Q: How does a binder cover greasy side chains that sit among charged ones? That is the problem on this FABP domain-containing protein from oysters (Ostreidae), where the site mixes leucines and isoleucines with lysines.

The target sequence: GLQVFDLQTKIAKIKMANFVGRWEDTGDKENFEEFATAMGLPADILEKYRATKHTIQYGINGNTWTMNLSSTFFPGKEKVYTFEIGKDMNDTGLDGNPIKSVVTVVSDNEISENMKVKMGDSWKDYKVSRKVDGDTMTTTVSAFGKTMSSKQRKLK

The starting minibinder, 68 residues long: DEDWWDSLSPEEKEYVLAQYRELKREIRADARRLAEKGDPEAARRLLEAFKEKIREYFGDVEELDLDD

Backbone model:
């Protein structure tokens, strides 16, 4: 049967409601240049990448999440990802490269994603954290020994 | 907290209510199994623990009422 400790975990999931909605990059970024350099981005396209803004829309229906993703780097393109917490998802990014992803819940206001992106002949590991505080989301990306962050605001 | 509930959009409220209803159904089923196994006091304790945890996490929100 259900134990009290299981109740806390199950009840905490109810607060995941704070992720539901549409989120738009504010343009605030931390440590972007060090991260981009470690990733190997050529200097001549650095400004285009820095100026890139994402829009993220989350929906939750039972155990299934949807994430609509678009980016100013790829005008007119949108990807819709459907995934279950804790389970593998295989799809492609906005750039068409294969991705593998597992999203897990860290707390009632934070999710984590272990993501692999195929770049050329190799897979690169990214760890992504998304934490919600009111109408602000902070996204942290760690890869290549570096970490950067960005902020999103919930649209009304 | 009532402020938390009032801050939610209709879509967010629907998510909360759906999750709450599913959990409530699960808890009631567990309580019934305990009573059928001959432990009605454990069944009552489980229902009271659930009620207490909901209030602890969310405050007194009418829409998240365990009773009936």

A: It has to bury the hydrocarbon while leaving polar groups with partners or water. Here the binder's second and third helices lie against a helical stretch near the target's N-terminus. Nothing is measured in a lab: every structure and outcome is a computed prediction, and each design is compared with the best so far, the parent.

Q: Start with E12Q and I27V, both in the binder's second helix. Glu12 rests on target Ala17 and Val20 and forms a salt bridge with Lys154; Ile27 lies against target Leu2 and Leu7. True or false: this design would outperform its parent.

A: True, it is predicted to bind better, and it becomes the parent. Gln12 hydrogen-bonds to the target backbone at Ala17, Asn18 and Val20, and to Lys154, while Val27 only grazes Leu7. An amide can donate hydrogen bonds as well as accept them, which plausibly suits exposed backbone, though neither mutation is tested alone.

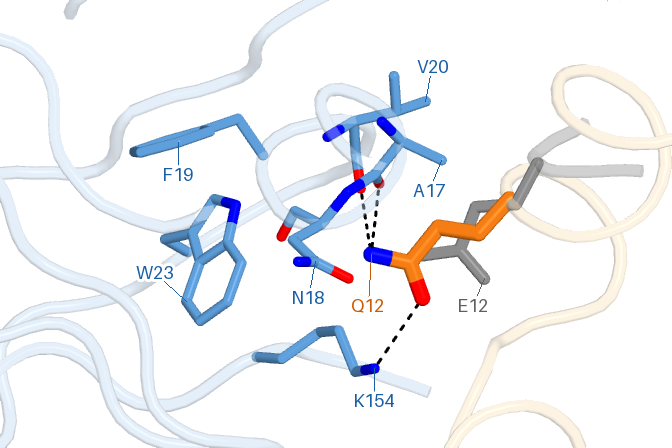
E12Q near target Ala17, Asn18, Val20 and Lys154, with the old side chain gray, the new one orange and target residues blue. Dashes in these pictures mark polar contacts in a single prediction; some don't hold up in repeat predictions, and the text doesn't count them.

Q: Binder Lys53, in the third helix, leans on target Gln8 and Ile11. What affinity change is expected for K53P?

A: None to speak of, so the parent stays. Pro53 keeps Ile11 but loses Gln8; binder Ala49 reaches target Val4 and binder Phe50 leaves Ile11. Proline usually strains a helix, but these small trades may balance out.

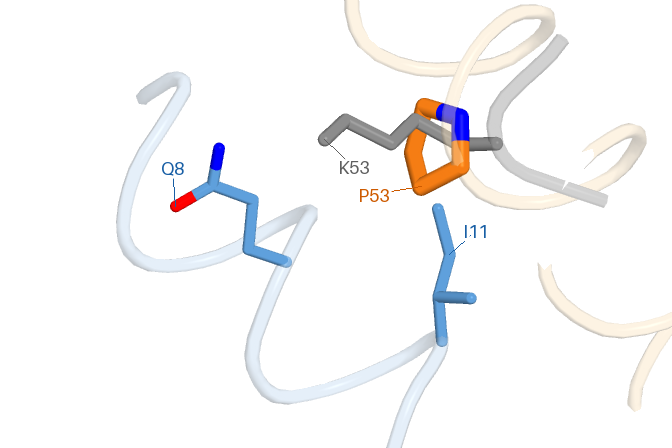
K53P beside target Gln8 and Ile11.

Q: Binder Leu8, in a loop, just brushes target Asn18 and Lys154. Is it true that L8S would leave binding unaffected?

A: No, predicted binding drops sharply, and the model cannot place the binder reliably. Such faint contacts don't explain that. Perhaps the leucine braces the binder's own fold between its first two helices.

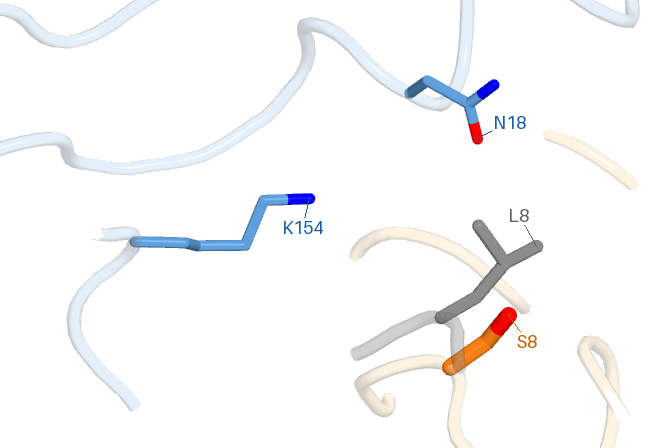
L8S near target Asn18 and Lys154.

Q: Next, Y15M with E26W, in the second helix. Tyr15 sits on target Ala17, Val20 and Ile60, and Glu26 pairs with target Lys10. Is this design better, worse or the same?

A: Much worse in the prediction, with no trustworthy binding arrangement. It gives up both an aromatic ring on a hydrophobic patch and a salt bridge, and either loss could be responsible.

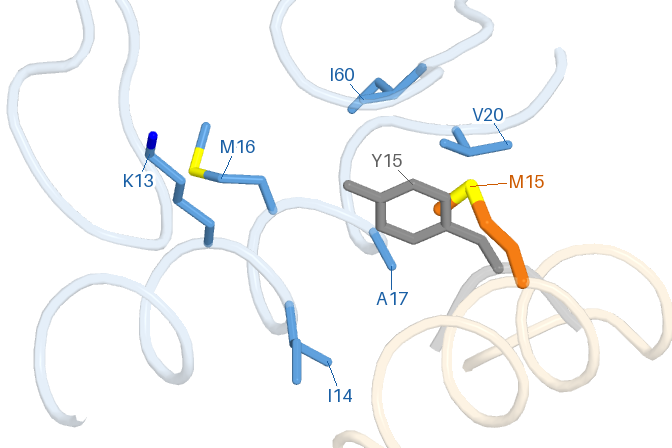
Y15M near target Ala17, Val20 and Ile60.

Q: Binder Tyr20 hardly reaches target Ile14, and Lys53 lies on target Gln8 and Ile11. Would Y20D with K53E be a step backward?

A: No, the prediction is more like standing still, and the parent is kept. Asp20 remains marginal. Glu53 covers the same residues as lysine and hydrogen-bonds to Gln8, while a backbone hydrogen bond from binder Tyr57 to target Lys15 disappears. Position 53 seems indifferent to the sign of its charge.

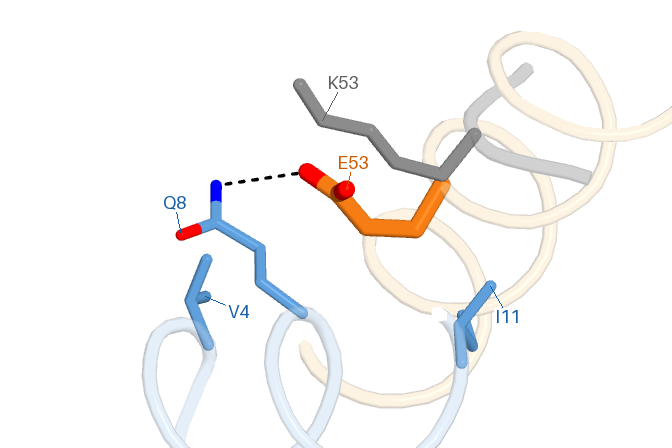
K53E with target Val4, Gln8 and Ile11.

Q: If we introduce Y15E alone, replacing the ring on target Ala17, Val20 and Ile60, should we expect improvement?

A: No, expect a steep decline, with no dependable pose. A carboxylate is costly to strip of water, and those hydrophobic side chains probably offer nothing in return.

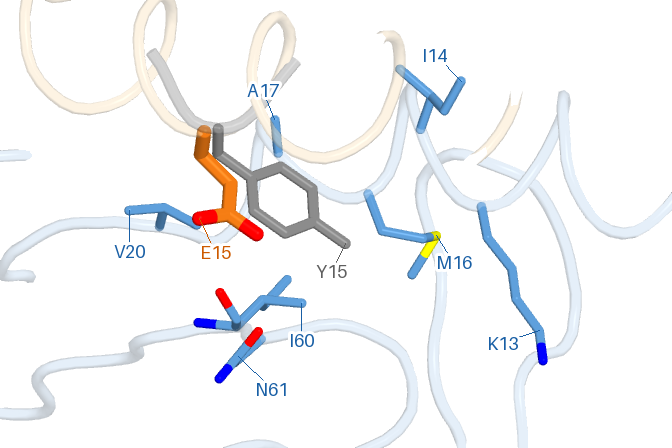
Y15E near target Ala17, Val20 and Ile60.

Q: Binder Leu23, in the second helix, contacts target Leu7, Lys10 and Ile11. True or false: L23I would beat the parent.

A: False, the two are predicted to tie, so the parent stands. Ile23 keeps Lys10 and Ile11 and trades Leu7 for Ile14. Either branched hydrocarbon apparently serves on this greasy face.

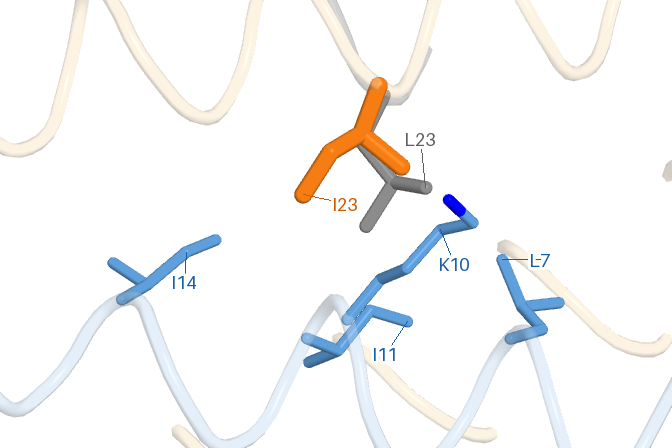
L23I among target Leu7, Lys10, Ile11 and Ile14.

Q: Back to binder Tyr15, on target Ala17, Val20 and Ile60. What affinity change is expected for Y15P?

A: A large predicted decrease, and the complex becomes uncertain. Proline likely cannot reach across the patch as tyrosine does, and it may also distort the helix.

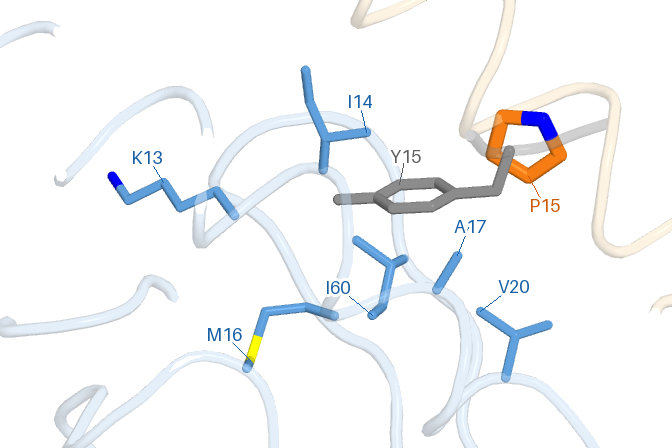
Y15P near target Ala17, Val20 and Ile60.

Q: Binder Gln12 hydrogen-bonds to target Lys154 and the backbone of Ala17, Asn18 and Val20. Would Q12F leave binding unaffected?

A: No, modelled binding falls heavily, and no convincing pose emerges. A phenyl ring cannot make those hydrogen bonds and probably crowds the backbone that offered them.

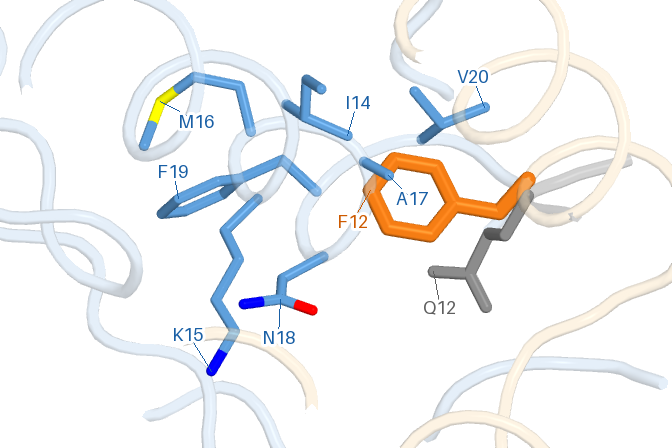
Q12F near target Ala17, Asn18 and Val20, with the variant laid onto the parent's pose.

Q: Now Q12E with Y15F, changing that hydrogen-bonding glutamine and the tyrosine on target Ala17, Val20 and Ile60. Better, worse or the same?

A: Far worse, by prediction, with the binder's placement in doubt. Position 12 loses its hydrogen-bond donor and position 15 its hydroxyl. The starting design docks with Glu12, which casts suspicion on the hydroxyl, but the pair cannot be separated.

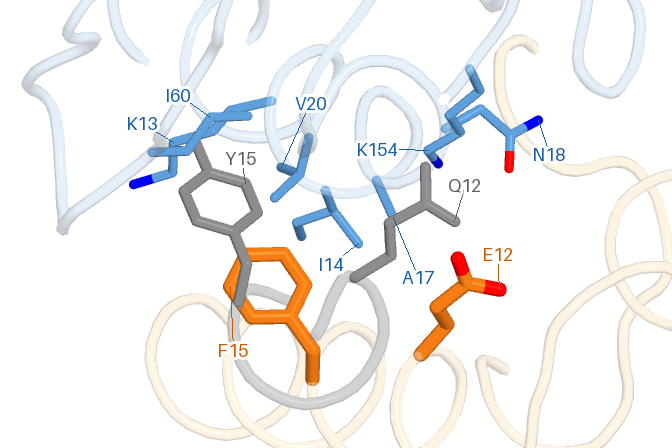
Q12E and Y15F near target Ala17, Asn18, Val20, Ile60 and Lys154.

Q: Binder Tyr57, in the third helix, covers target Gln8, Ile11 and Ala12, and its backbone hydrogen-bonds to Lys15. Would Y57S be a step backward?

A: No, it is a predicted step forward and the new parent. Ser57 keeps Ile11 and the backbone bond. Binder Tyr15 gains contact with target Ile14 and a hydrogen bond to the Lys13 backbone, although binder Leu23 and Phe50 slip off Ile11. Removing the bulky ring may let the helices settle more favorably.

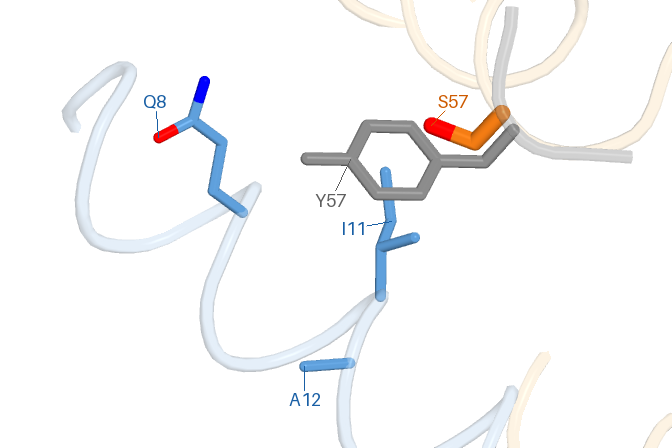
Y57S beside target Gln8, Ile11 and Ala12.

Q: Binder Gln19, in the second helix, rests on target Ile14. Should we expect Q19E to improve the binder?

A: Yes, improvement is expected, and this design becomes the parent. Glu19 still rests on Ile14, so the contacts don't explain the gain. Attraction to the nearby target Lys13 is one possibility.

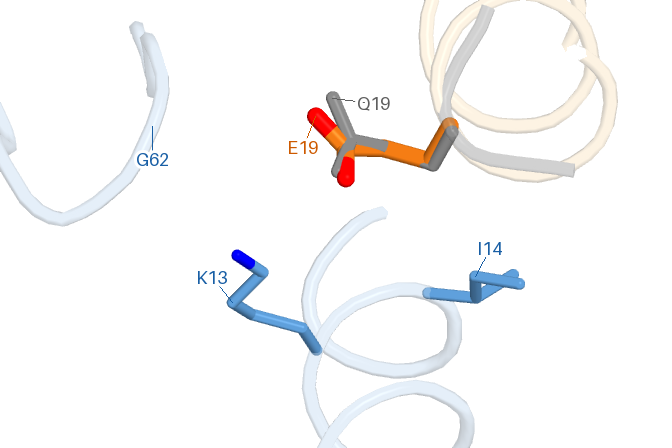
Q19E near target Lys13 and Ile14.

Q: Binder Glu11 touches target Val20, while Ser57 touches Ile11 and bonds through its backbone to Lys15. True or false: E11M with S57L would outperform the parent.

A: False, it is predicted to underperform badly. Both new residues keep those contacts, but binder Glu19 leaves target Ile14, and binder Leu23 and Phe50 return to Ile11. That partly reverses the rearrangement seen with Y57S, so bulk at 57 may be unwelcome, though losing Glu11's charge could also matter.

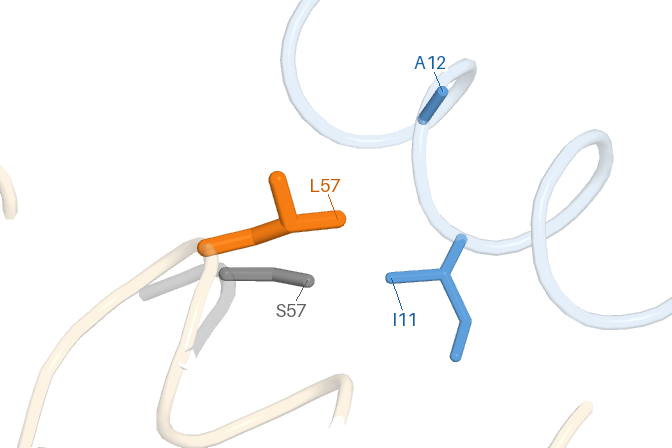
S57L beside target Ile11 and Ala12.

Q: Binder Val16 sits against target Ile14, and Lys53 now lies on Leu7 and Ile11. What is the expected affinity change for V16I with K53W?

A: A large decrease is predicted, without a credible docked structure. Both mutations add bulk and could hold the helices off the target. Position 53 tolerates proline and glutamate, but that does not clear tryptophan.

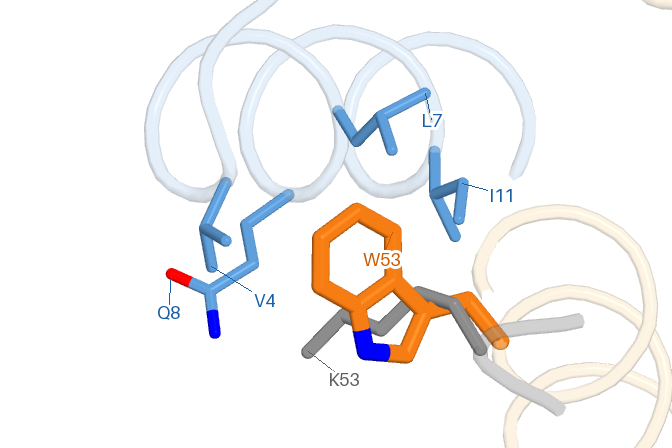
K53W near target Leu7, Gln8 and Ile11.

Q: Binder Asp30, late in the second helix, touches target Gly1 and hydrogen-bonds to the Leu2 backbone. Is it true that D30K leaves binding unaffected?

A: Yes, predicted binding is essentially unchanged, and the parent remains. Lys30 merely skims target Gln3, while binder Glu19 forms a salt bridge with Lys13. The bond to the chain's tip may be worth little, or the new bridge may compensate.

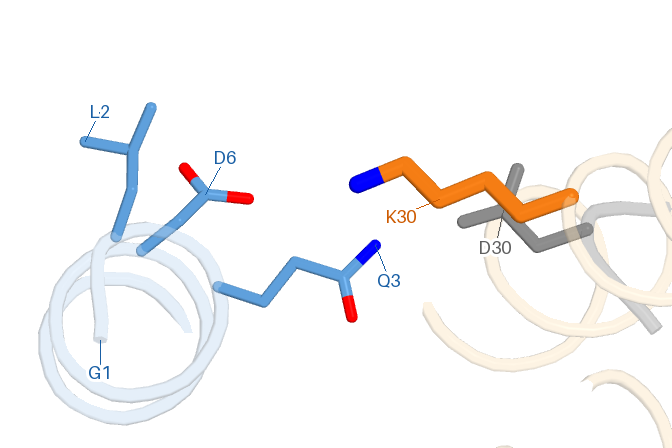
D30K near target Gly1, Leu2 and Gln3.

Q: Take Y20F with D30P. Binder Tyr20 grazes target Ile14, and Asp30 holds Gly1 and Leu2. Better, worse or the same?

A: The same, as modelled, so neither is kept. Phe20 still grazes Ile14, Pro30 has no lasting contact, and the bridge from Glu19 to Lys13 appears again. Both positions look peripheral.

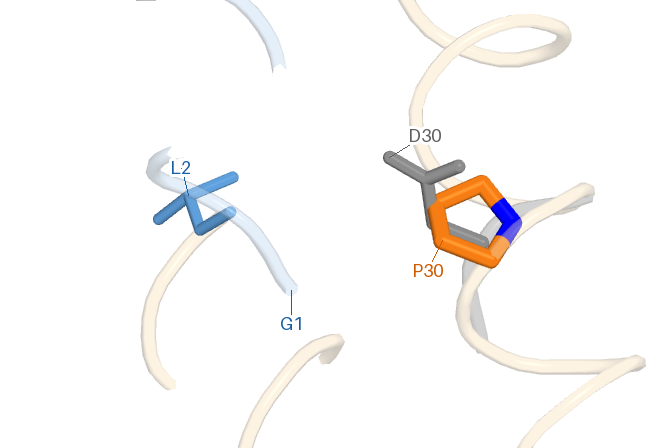
D30P near target Gly1 and Leu2.

Q: Would Q12V with S57D be a step backward? Binder Gln12 bonds to target Ala17, Asn18, Val20 and Lys154, and Ser57 meets Ile11 and Lys15.

A: Yes, predicted binding worsens greatly, and the pose is unresolved. Valine's side chain cannot hydrogen-bond, and aspartate brings charge next to hydrophobic Ile11. The first fits the Q12F result, but either could contribute.

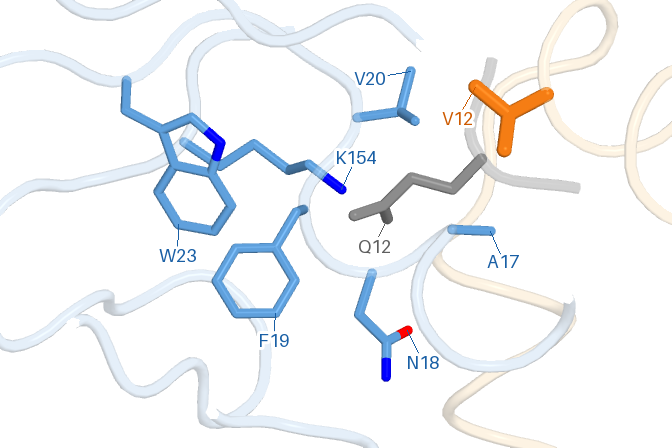
Q12V near target Ala17, Asn18, Val20 and Lys154.

Q: Binder Glu11 touches target Val20, and Phe58, in the third helix, spans Ile11, Ile14 and Lys15. Should we expect improvement from E11L with F58L?

A: No, expect a severe decline. The binder shifts: Leu11 makes no stable contact, Leu58 only skirts target Leu7, Gln8 and Ile11, and binder Lys53 and Ser57 lose Ile11. Phenylalanine's broad ring may anchor this helix, although Glu11 changes too.

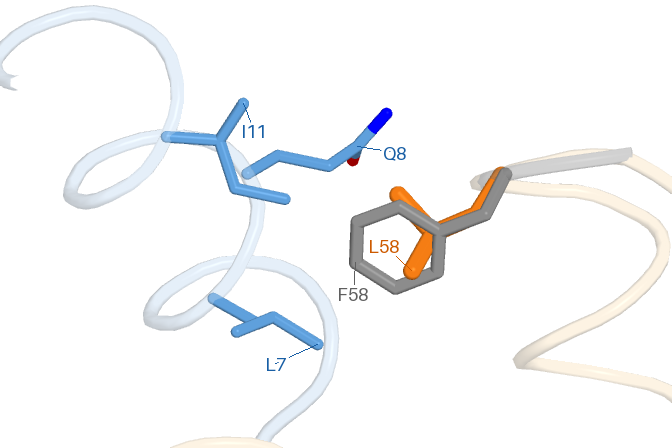
F58L near target Leu7, Gln8 and Ile11, with the old binder laid onto the new pose.

Q: Binder Tyr15 now contacts target Lys13, Ile14, Ala17, Val20 and Ile60, and hydrogen-bonds to the Lys13 backbone. True or false: Y15R would outperform the parent.

A: False, it is predicted to fall far short, with no well-defined complex. Arginine is long and can donate hydrogen bonds, but like glutamate it presumably puts charge where a neutral ring fits.

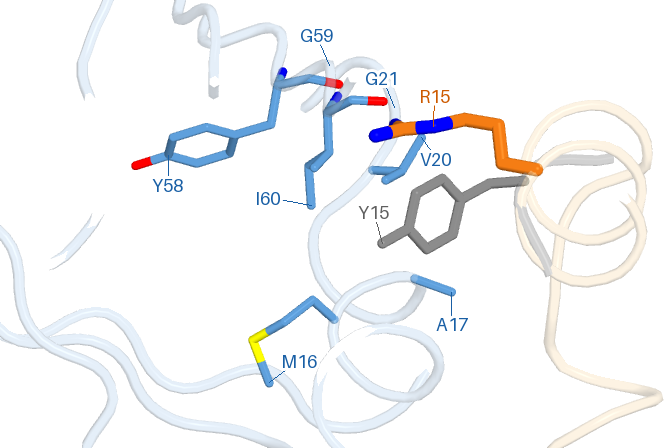
Y15R near target Ala17, Val20 and Ile60, with the variant laid onto the parent's pose.

Q: Which design comes out best overall?

A: The one carrying E12Q, I27V, Y57S and Q19E. It is predicted to bind far better than the start, with a confidently modelled interface.

Its sequence: DEDWWDSLSPEQKEYVLAEYRELKREVRADARRLAEKGDPEAARRLLEAFKEKIRESFGDVEELDLDD

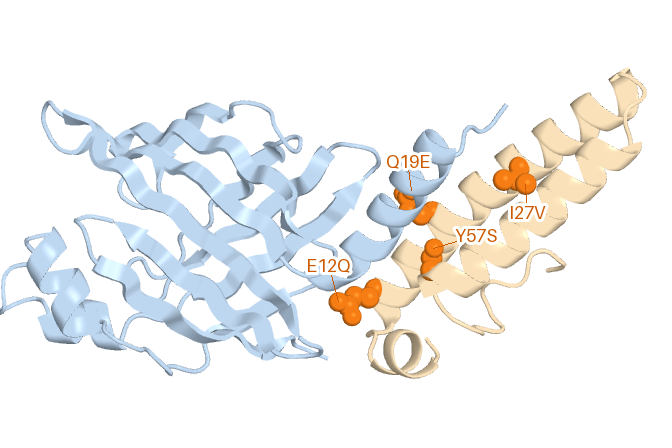
The final complex, with the target pale blue, the binder pale orange and side chains that differ from the start as orange spheres.

Q: So what does this target want from a binder?

A: The predictions favor glutamine at binder position 12, hydrogen-bonding to target Lys154 and the backbone of Ala17, Asn18 and Val20, and tyrosine at 15, covering Ala17, Val20 and Ile60. Every design that replaces Gln12 or Tyr15 fares much worse.

Along the target's Leu7, Ile11 and Ile14, they favor hydrophobic cover: leucine or isoleucine at binder position 23, and probably Val16 and Phe58, whose replacements are only tested in pairs. They also favor a small serine at 57, glutamate at 19 near target Lys13, and keeping binder Leu8 despite its slight contact. Positions 20 and 30 are permissive, and 53 accepts lysine, glutamate or proline.

They argue against charge or proline at 15 and hydrophobic residues at 12. Less certainly, they discourage extra bulk at 16, 53 or 57 and replacing the binder's Glu11 or Glu26 with something greasy.